User: A tryptophan on a helix stands out at this site on TusB, a sulfurtransferase complex subunit from Saccharospirillum. The binder is an antibody Fv, with its heavy chain (HC) and light chain (LC) each numbered sequentially.

The target is: MAFLTLTQPPTPRQLALFHVWLTSEDRLLLREDARVMIWQPNPTEAQGYIRESDAQALGGERHPDWALINDADWVEMTQQQHPVVTW

The starting binder is: VH: QVQLQQSGAELAKPGASVNLSCKASGYTFTDGVIHWVKQRPGQGLEWIGYILPDTGYSSYNQQFKDKATLTADKSSSTAYMQLSRLTYEDSSVYYCARLPGPGSEEYVKDRVWGTGTTVTVSS VL: DVLMTQIPLSLPVSLGDQASISCRSSQNLQFSNGNNSLEWYLQKPGQSPKLLIYKASNRLSGVPDRFSGSGSGTDFTLKISRVEAEDLGVYYCFQAFHLPFTFGSGTKLEIK

This is the structural model for those sequences.
């Protein structure tokens, strides 16, 4: 299980890498510019997440593929033994 | 009351650039996204792109990526669109708008369109 | 790009008539939760577009109940049960499900 944080929407090359490396066991968190991805289906196999405050700053309804998390859950996810990557 | 006030009419020559403004009031400018839409005379509406005012991130319809540049100034609560290398086909009314994203939701009361700016390209 | 086809392009009516406008999307607009990302706007002459219907069938607060939206997936309909003079103008459907976001070609509701 890997935890990936995106701060920008992925390029086509990055998406190709995600198709190879990410599975349904992995988690993908949207931050900063990547938050706009909540308006579209999750393009990866990973479980998609966004913080409630980040979603609220965009307004509008998020696509069902993206689940809300709170700060405690986010901290817990980043402290696990699995690889944590910020792109 | 949420409002988007757009700058006045622009008259420009082919090859020039214009900068259109969209001043937001009645809400926190960094909450939400500003979209831009083109309407040619007697024709329908075309979505140009959007900007996130809090980060300055923008995304464009492919048709407009070499024509339009979106920026935002948080200190003045104003979004801008620069149109470059103007041609006669750029003569249109341009709107800024708070459009819904996917899955329209209960915050729709704040979804307004700006007053529109007419751009006329004439030699 | 998602093509949004509106029928008819022009709809002449007498006041008091029922009006029906069709919007067809070239791609599905329904989320897995059942919501449809389809909206209806009215643009009166010399004015900005105004939202009437969101999520295909939900009226915005202040929109008269003679307006109703229906449909799902790719086929959507806006109905006006009794047309009034204030209803005249151009109606647009709009999708914000697929990038780039796209509008229908418009339906002009006008007096016969």
């Amino acid at each position: 299980m890997a935890f990936l944080t995106l701060t920008q929407p992925p390029t086509p090359r990055q998406l190709a890498l995600f198709h190879v490396w990410l599975t349904s066991e992995d988690r993908l968190l949207l931050r900063e510019d990547a938050r706009v991805m909540i308006w579209q289906p999750n393009p990866t196999e990973a479980q998609g997440y966004i913080r409630e405050s980040d979603a609220q700053a965009l307004g509008g309804e998020r696509h069902p593929d993206w689940a809300l998390i709170n700060d405690a859950d986010w901290v817990e996810m980043t402290q696990q033994q699995h690889p944590v990557v910020t792109w | 009351q949420v409002q988007l006030q757009q700058s006045g009419a622009e008259l420009a020559k082919p090859g020039a650039s214009v900068n259109l403004s969209c001043k937001a009031s009645g809400y926190t400018f960094t909450d939400g996204v500003i979209h831009w839409v083109k309407q040619r005379p007697g024709q329908g509406l075309e979505w140009i792109g959007y900007i996130l005012p809090d980060t300055g991130y923008s995304s464009y319809n492919q048709q407009f990526k070499d024509k339009a540049t979106l920026t935002a100034d948080k200190s003045s609560s104003t979004a801008y669109m620069q149109l470059s290398r103007l041609t006669y086909e750029d003569s249109s009314v341009y709107y800024c708008a708070r459009l819904p994203g996917p899955g329209s939701e209960e915050y729709v009361k704040d979804r307004v369109w700006g007053t529109g700016t007419t751009v006329t390209v004439s030699s | 790009d998602v093509l949004m086809t509106q029928i008819p392009l022009s709809l002449p009516v007498s006041l008091g008539d029922q009006a029906s406008i069709s919007c067809r999307s070239s791609q599905n607009l329904q989320f897995s939760n059942g919501n449809n990302s389809l909206e209806w706007y009215l643009q009166k002459p010399g004015q900005s577009p105004k939202l009437l219907i969101y999520k295909a069938s939900n009226r915005l607060s202040g929109v008269p109940d003679r307006f109703s939206g229906s449909g799902s997936g790719t086929d959507f309909t806006l109905k006006i049960s009794r047309v009034e003079a204030e209803d005249l103008g151009v109606y647009y459907c709009f999708q914000a499900f697929h990038l780039p976001f796209t509008f229908g070609s418009g339906t002009k509701l006008e007096i016969k």

How do they meet?

Advisor: Every structure and binding effect here is predicted rather than measured. That tryptophan, target W39, lies against HC V33, Y50 and P102. HC D54 forms a salt bridge with target R35, while LC F31, N33 and N35 meet the target's E61–P64 loop. Each round is compared with the current lead, initially this design.

User: Is HC V33A with LC N35R a gain, a loss or neutral for binding?

Advisor: A predicted loss. HC V33 covers part of target W39, and LC N35 hydrogen-bonds to target E61. Alanine offers less surface, and arginine may be too long despite its suitable charge. The variant has no reliable pose, so neither explanation can be checked.

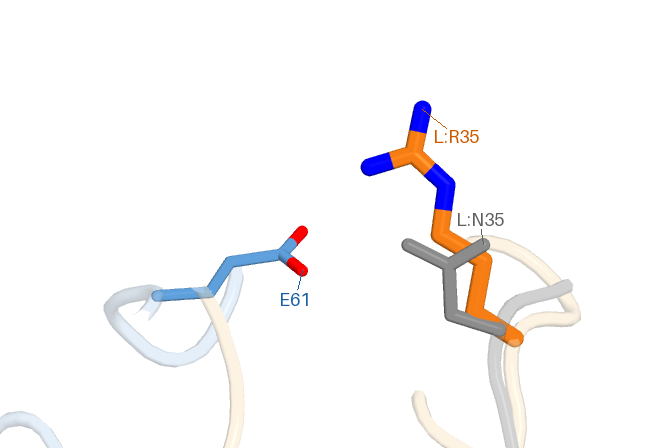
LC N35R is overlaid on the earlier pose near target E61, with the old side chain gray, the new one orange and the target's residues blue. Here and below, any dashes link polar atoms that lie close in one sampled model; the text goes by what most predictions agree on, which may be fewer bonds.

User: Do HC D54Y and LC F97M loosen the hold on the target?

Advisor: Yes, the predicted hold is weaker, and the placement is uncertain. Tyrosine cannot replace the charge that HC D54 offers target R35. LC F97 bonds to target Q40 through its backbone, which methionine retains, so I suspect the HC swap more.

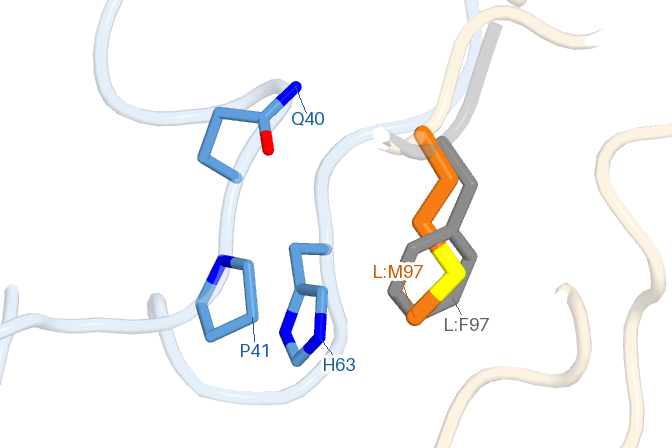
LC F97M is overlaid on the earlier pose near target Q40, P41 and H63.

User: If I introduce LC F31W, does binding go down?

Advisor: No, it is predicted to hold steady. The larger ring keeps target H63 and P64 and adds W39, E61 and R62. However, HC P102 leaves target W39 and LC L99 leaves target Q40, so the changes may cancel. The starting design stays.

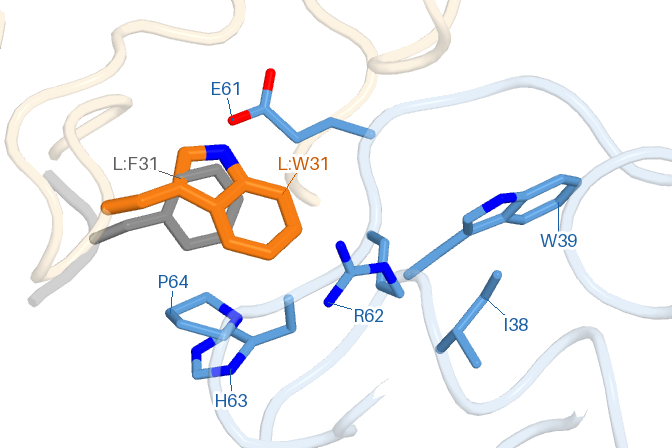
LC F31W is shown with target W39 and the E61–P64 loop.

User: How would you label HC L99Y?

Advisor: A predicted gain, making it the current lead. The leucine, in HC CDR3, has no stable contact, whereas tyrosine just reaches target L58 and G59. Glycine leaves backbone exposed for a ring to rest on, though such light contact hardly explains the gain, especially as LC L99 loses target Q40.

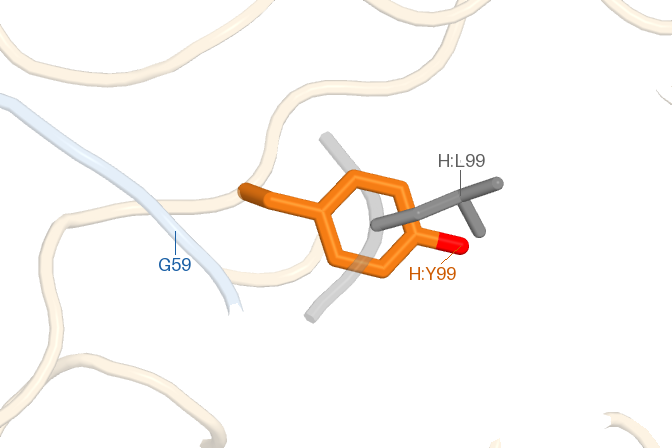
HC L99Y is shown near target G59, with the old binder overlaid on the new pose.

User: Does HC D54G weaken the grip?

Advisor: Yes, the modelled grip is far weaker, with no dependable pose. This lone swap removes the carboxylate paired with target R35, which suggests that the salt bridge is an anchor. Glycine may also make the HC CDR2 loop floppier.

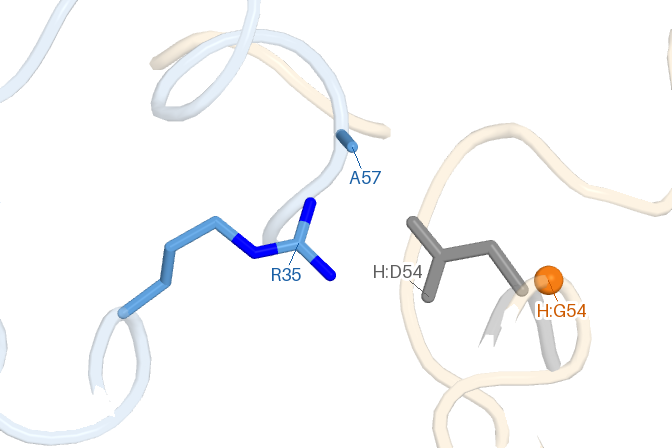
HC D54G is overlaid on the earlier pose near target R35 and A57.

User: With HC G32I and T55S, does binding drop?

Advisor: Yes, it is predicted to drop. HC G32 makes a backbone hydrogen bond with target A57, where a branched side chain could intrude. HC T55 rests on target E32 and bonds to D33; serine keeps the hydroxyl but sheds the methyl. No clear pose emerges, and either swap could be responsible.

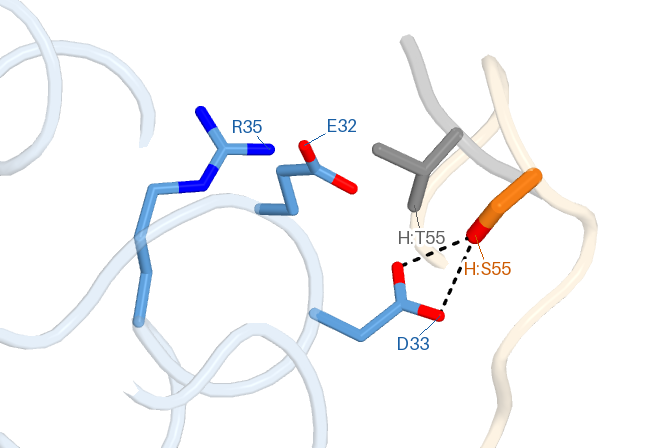
HC T55S is shown with target E32, D33 and R35.

User: Gain, loss or neutral for HC Y50N and P100T with LC N35L and F101L?

Advisor: A computed loss, with the docking unresolved. Smaller residues replace two rings, HC Y50 on target V36 and W39, and LC F101 on W39. Leucine cannot make LC N35's side-chain bond to target E61, while HC P100 only skims target L58–G60. Stripping cover from the tryptophan is one plausible cause.

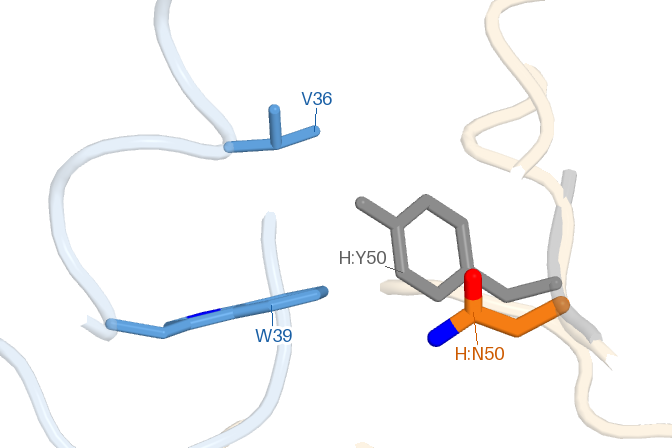
HC Y50N is overlaid on the earlier pose near target V36 and W39.

User: Do HC P100Y and LC F101W reduce the hold?

Advisor: No, the predicted hold is firmer, and both join the current lead. HC Y100 lies against target Q56 and A57, where proline only grazed the neighbouring stretch, and LC W101 offers target W39 a broader ring. HC P102 picks up target Q56, while HC L52 loses target L58. Either new ring could be helping.

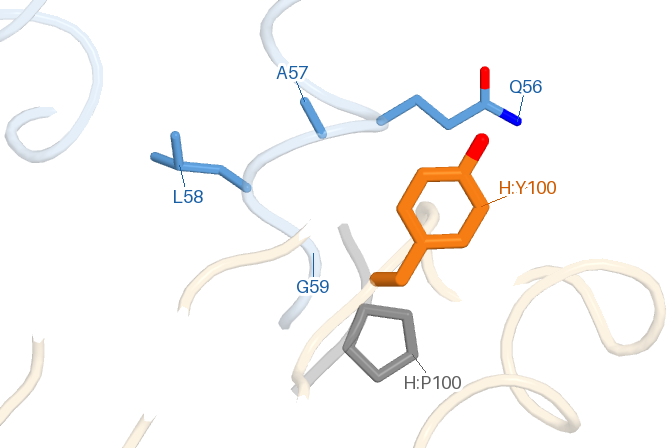
HC P100Y is shown with target Q56, A57, L58 and G59.

User: So if I add LC L99E, does binding fall?

Advisor: Yes, it falls in the prediction. The leucine in LC CDR3 sits against target Q40 in the current lead, but glutamate scarcely reaches it, and HC Y100 loses target Q56 and A57. A charge without a partner is probably a poor trade for that packing in this setting.

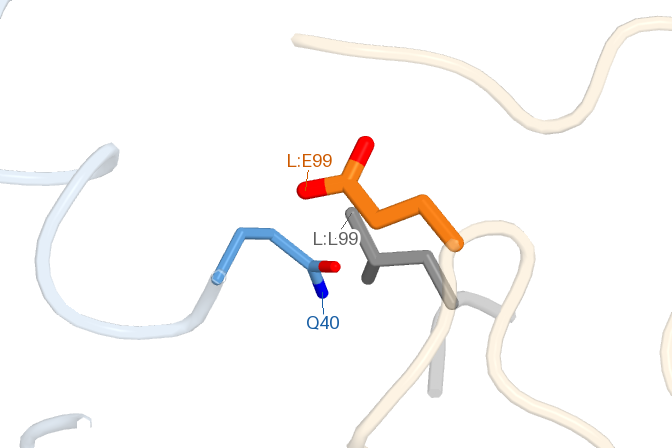
LC L99E is shown with target Q40.

User: What label goes on LC L99E together with HC G103D?

Advisor: Neutral, as predicted, so neither is kept. LC E99 again gives up close contact with target Q40. HC D103 presses against target G60 and E61, which glycine only brushed, while HC P102 loses target Q56. That added contact may offset the glutamate's cost, despite putting a negative charge near target E61.

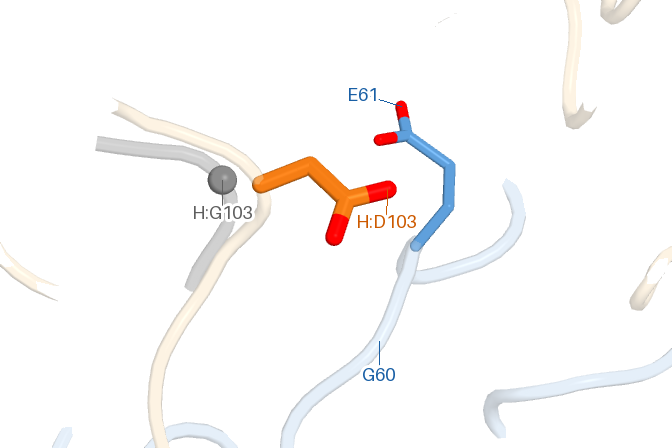
HC G103D is shown with target G60 and E61.

User: Is the hold reduced by HC Y50Q, D54P, Y99S and Y100W?

Advisor: Yes, the predicted hold is greatly reduced, and no pose is trustworthy. The swaps remove the ring on target V36 and W39, the charge facing R35 and the ring near A57–G60, and enlarge the one on Q56 and A57. Losing HC D54 might suffice, but the effects cannot be separated.

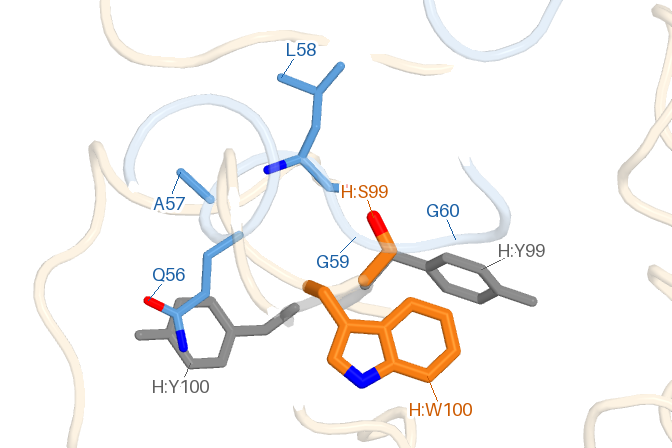
HC Y100W and Y99S are overlaid on the earlier pose near target Q56–G60.

User: If I make HC D54W, Y99N, G101T and Y107L, does binding go down?

Advisor: Yes, modelled binding drops, and the binder sits differently. HC W54 gives up the salt bridge and merely brushes target V36 and Q40, while HC N99 bonds to target E61. HC positions 101 and 107 both leave target Q56, with T101 now on target W39 and L107 on A57 and L58. These new contacts apparently do not repay the lost ones.

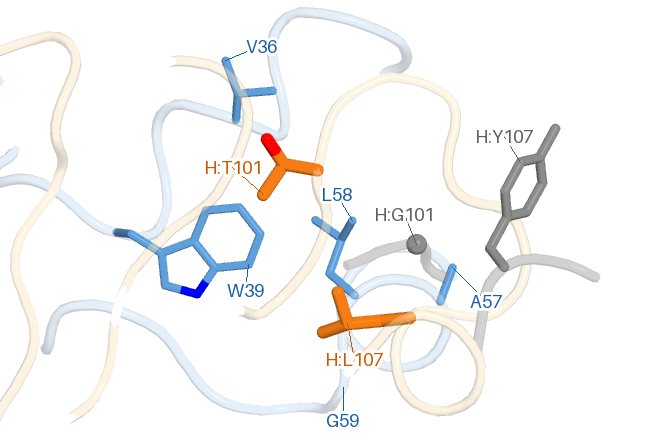
HC Y107L and G101T are shown near target W39, A57 and L58, with the old binder overlaid on the new pose.

User: How do you label HC L52F with LC S32A?

Advisor: A large predicted loss, without a settled pose. HC L52 fits against target V36, close to the R35 salt bridge, and a rigid ring may crowd that spot. LC S32 hardly reaches target P64, so it seems the less likely cause, though neither swap is tested alone.

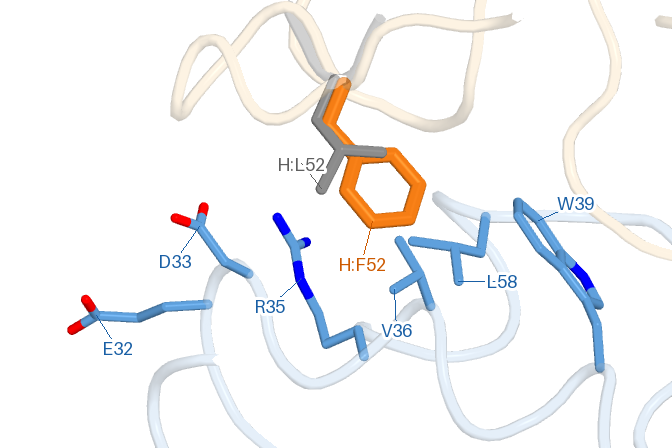
HC L52F is overlaid on the earlier pose near target R35, V36, W39 and L58.

User: Do HC P53T, Y57F and D110G with LC F31Y weaken the hold?

Advisor: No, the computed hold strengthens, and this becomes the current lead. HC F57 keeps target P9, D33 and V36 without the hydroxyl, and LC Y31 keeps target E61, H63 and P64. HC positions 53 and 110 have no lasting contact before or after, and HC E106 replaces HC Y107 in bonding to target Q56. Such similar contacts leave the gain unexplained.

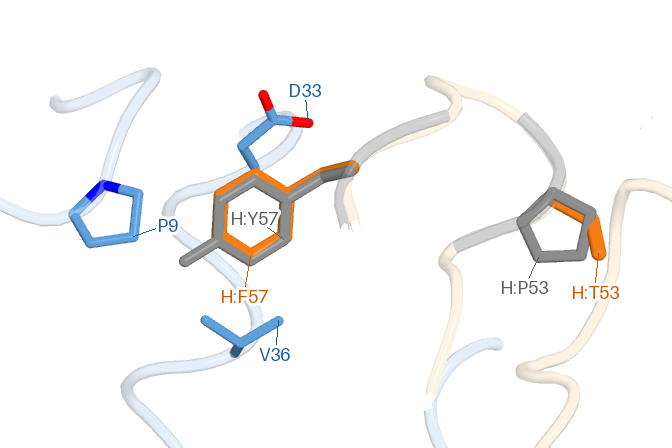
HC Y57F and P53T are shown with target P9, D33 and V36.

User: If I introduce HC G103D and R111L with LC H98Q and L99E, does binding decline?

Advisor: No, it is predicted to rise, and all of them enter the current lead. Neither HC D103 nor L111 holds the target, though the old arginine grazed target G60. LC Q98, like the histidine, only skims target Q40, and LC E99 again loosens that contact.

The gains lie elsewhere: HC Y99 settles onto target G59 and G60, and LC K55 forms a salt bridge with target E61. Meanwhile, HC G32 loses target A57, and HC Y100 loses both Q56 and A57. The swaps may act by shifting the loops, but none can be credited alone.

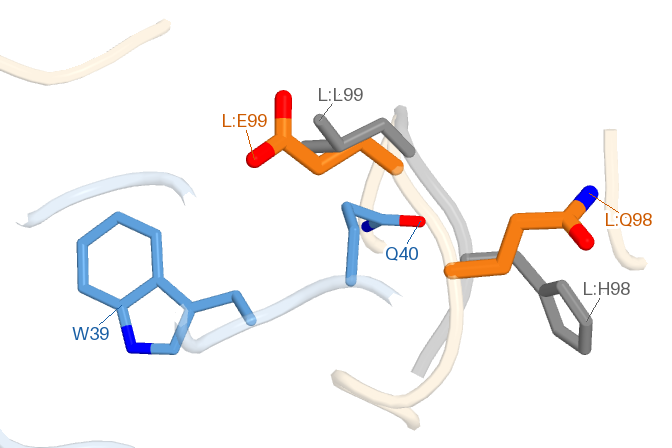
LC L99E and H98Q are shown with target W39 and Q40.

User: Is HC Y99N with LC F97N a gain, a loss or neutral?

Advisor: A predicted loss. Asparagine only brushes the target G59 and G60 surface that tyrosine covers, and LC K55 loses target E61. LC N97 gains a backbone bond to target Q40, and HC G32 regains target A57, but these seem too little to compensate.

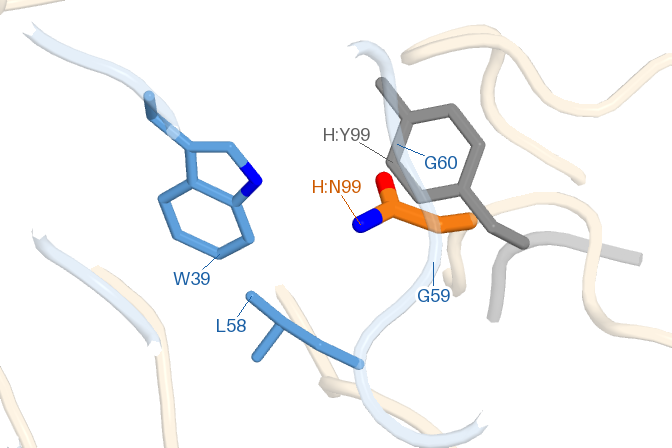
HC Y99N is shown with target W39, L58, G59 and G60.

User: Does LC F97Y reduce the hold?

Advisor: No, the predicted hold is about the same, so the current lead stays. Both rings make only glancing contact with target W39 and Q40, which probably leaves the hydroxyl little to do. HC Y107 adds a backbone bond to target G60 without evident benefit.

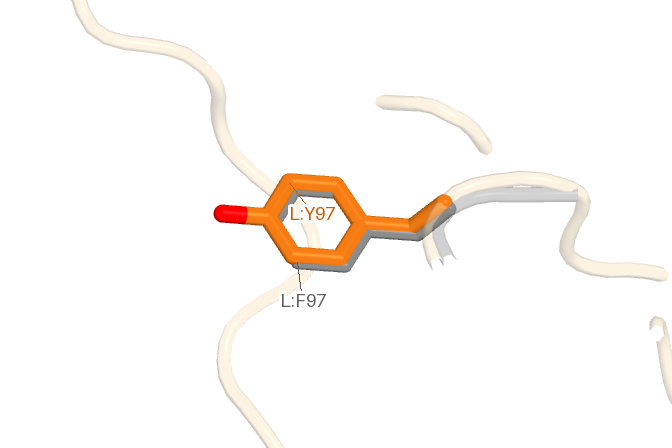
LC F97Y is shown, with no target residue close enough to be drawn.

User: Which design is best overall?

Advisor: The one carrying HC P53T, Y57F, L99Y, P100Y, G103D, D110G and R111L, with LC F31Y, H98Q, L99E and F101W. It is predicted to bind far better than the start, with a confidently modelled interface.

Its sequence is: VH: QVQLQQSGAELAKPGASVNLSCKASGYTFTDGVIHWVKQRPGQGLEWIGYILTDTGFSSYNQQFKDKATLTADKSSSTAYMQLSRLTYEDSSVYYCARYYGPDSEEYVKGLVWGTGTTVTVSS VL: DVLMTQIPLSLPVSLGDQASISCRSSQNLQYSNGNNSLEWYLQKPGQSPKLLIYKASNRLSGVPDRFSGSGSGTDFTLKISRVEAEDLGVYYCFQAFQEPWTFGSGTKLEIK

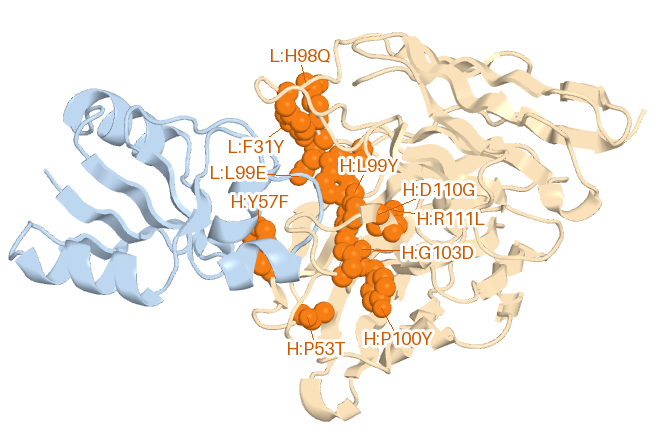
The whole final complex shows the target in pale blue, the binder in pale orange and side chains that differ from the start as orange spheres.

User: What does this target want from a binder?

Advisor: The predictions favor nonpolar cover for target V36 and W39, supplied by HC V33, Y50 and L52 and LC W101. They favor aspartate at HC 54 facing target R35, since every variant replacing it fares worse, beside HC T55 bonding to target D33.

Around that core, they favor aromatic rings: HC F57 over target P9 and V36, HC Y99 against target G59 and G60, and LC Y31 along target H63 and P64. Target E61 takes a hydrogen bond from LC N35 and a positive charge from LC K55.

They argue against removing the HC 54 charge and, less certainly because those swaps come in groups, against shrinking the residues around target W39, enlarging HC L52 or replacing HC Y99 with a small polar residue. Extra contact alone, as with LC F31W, need not improve predicted binding.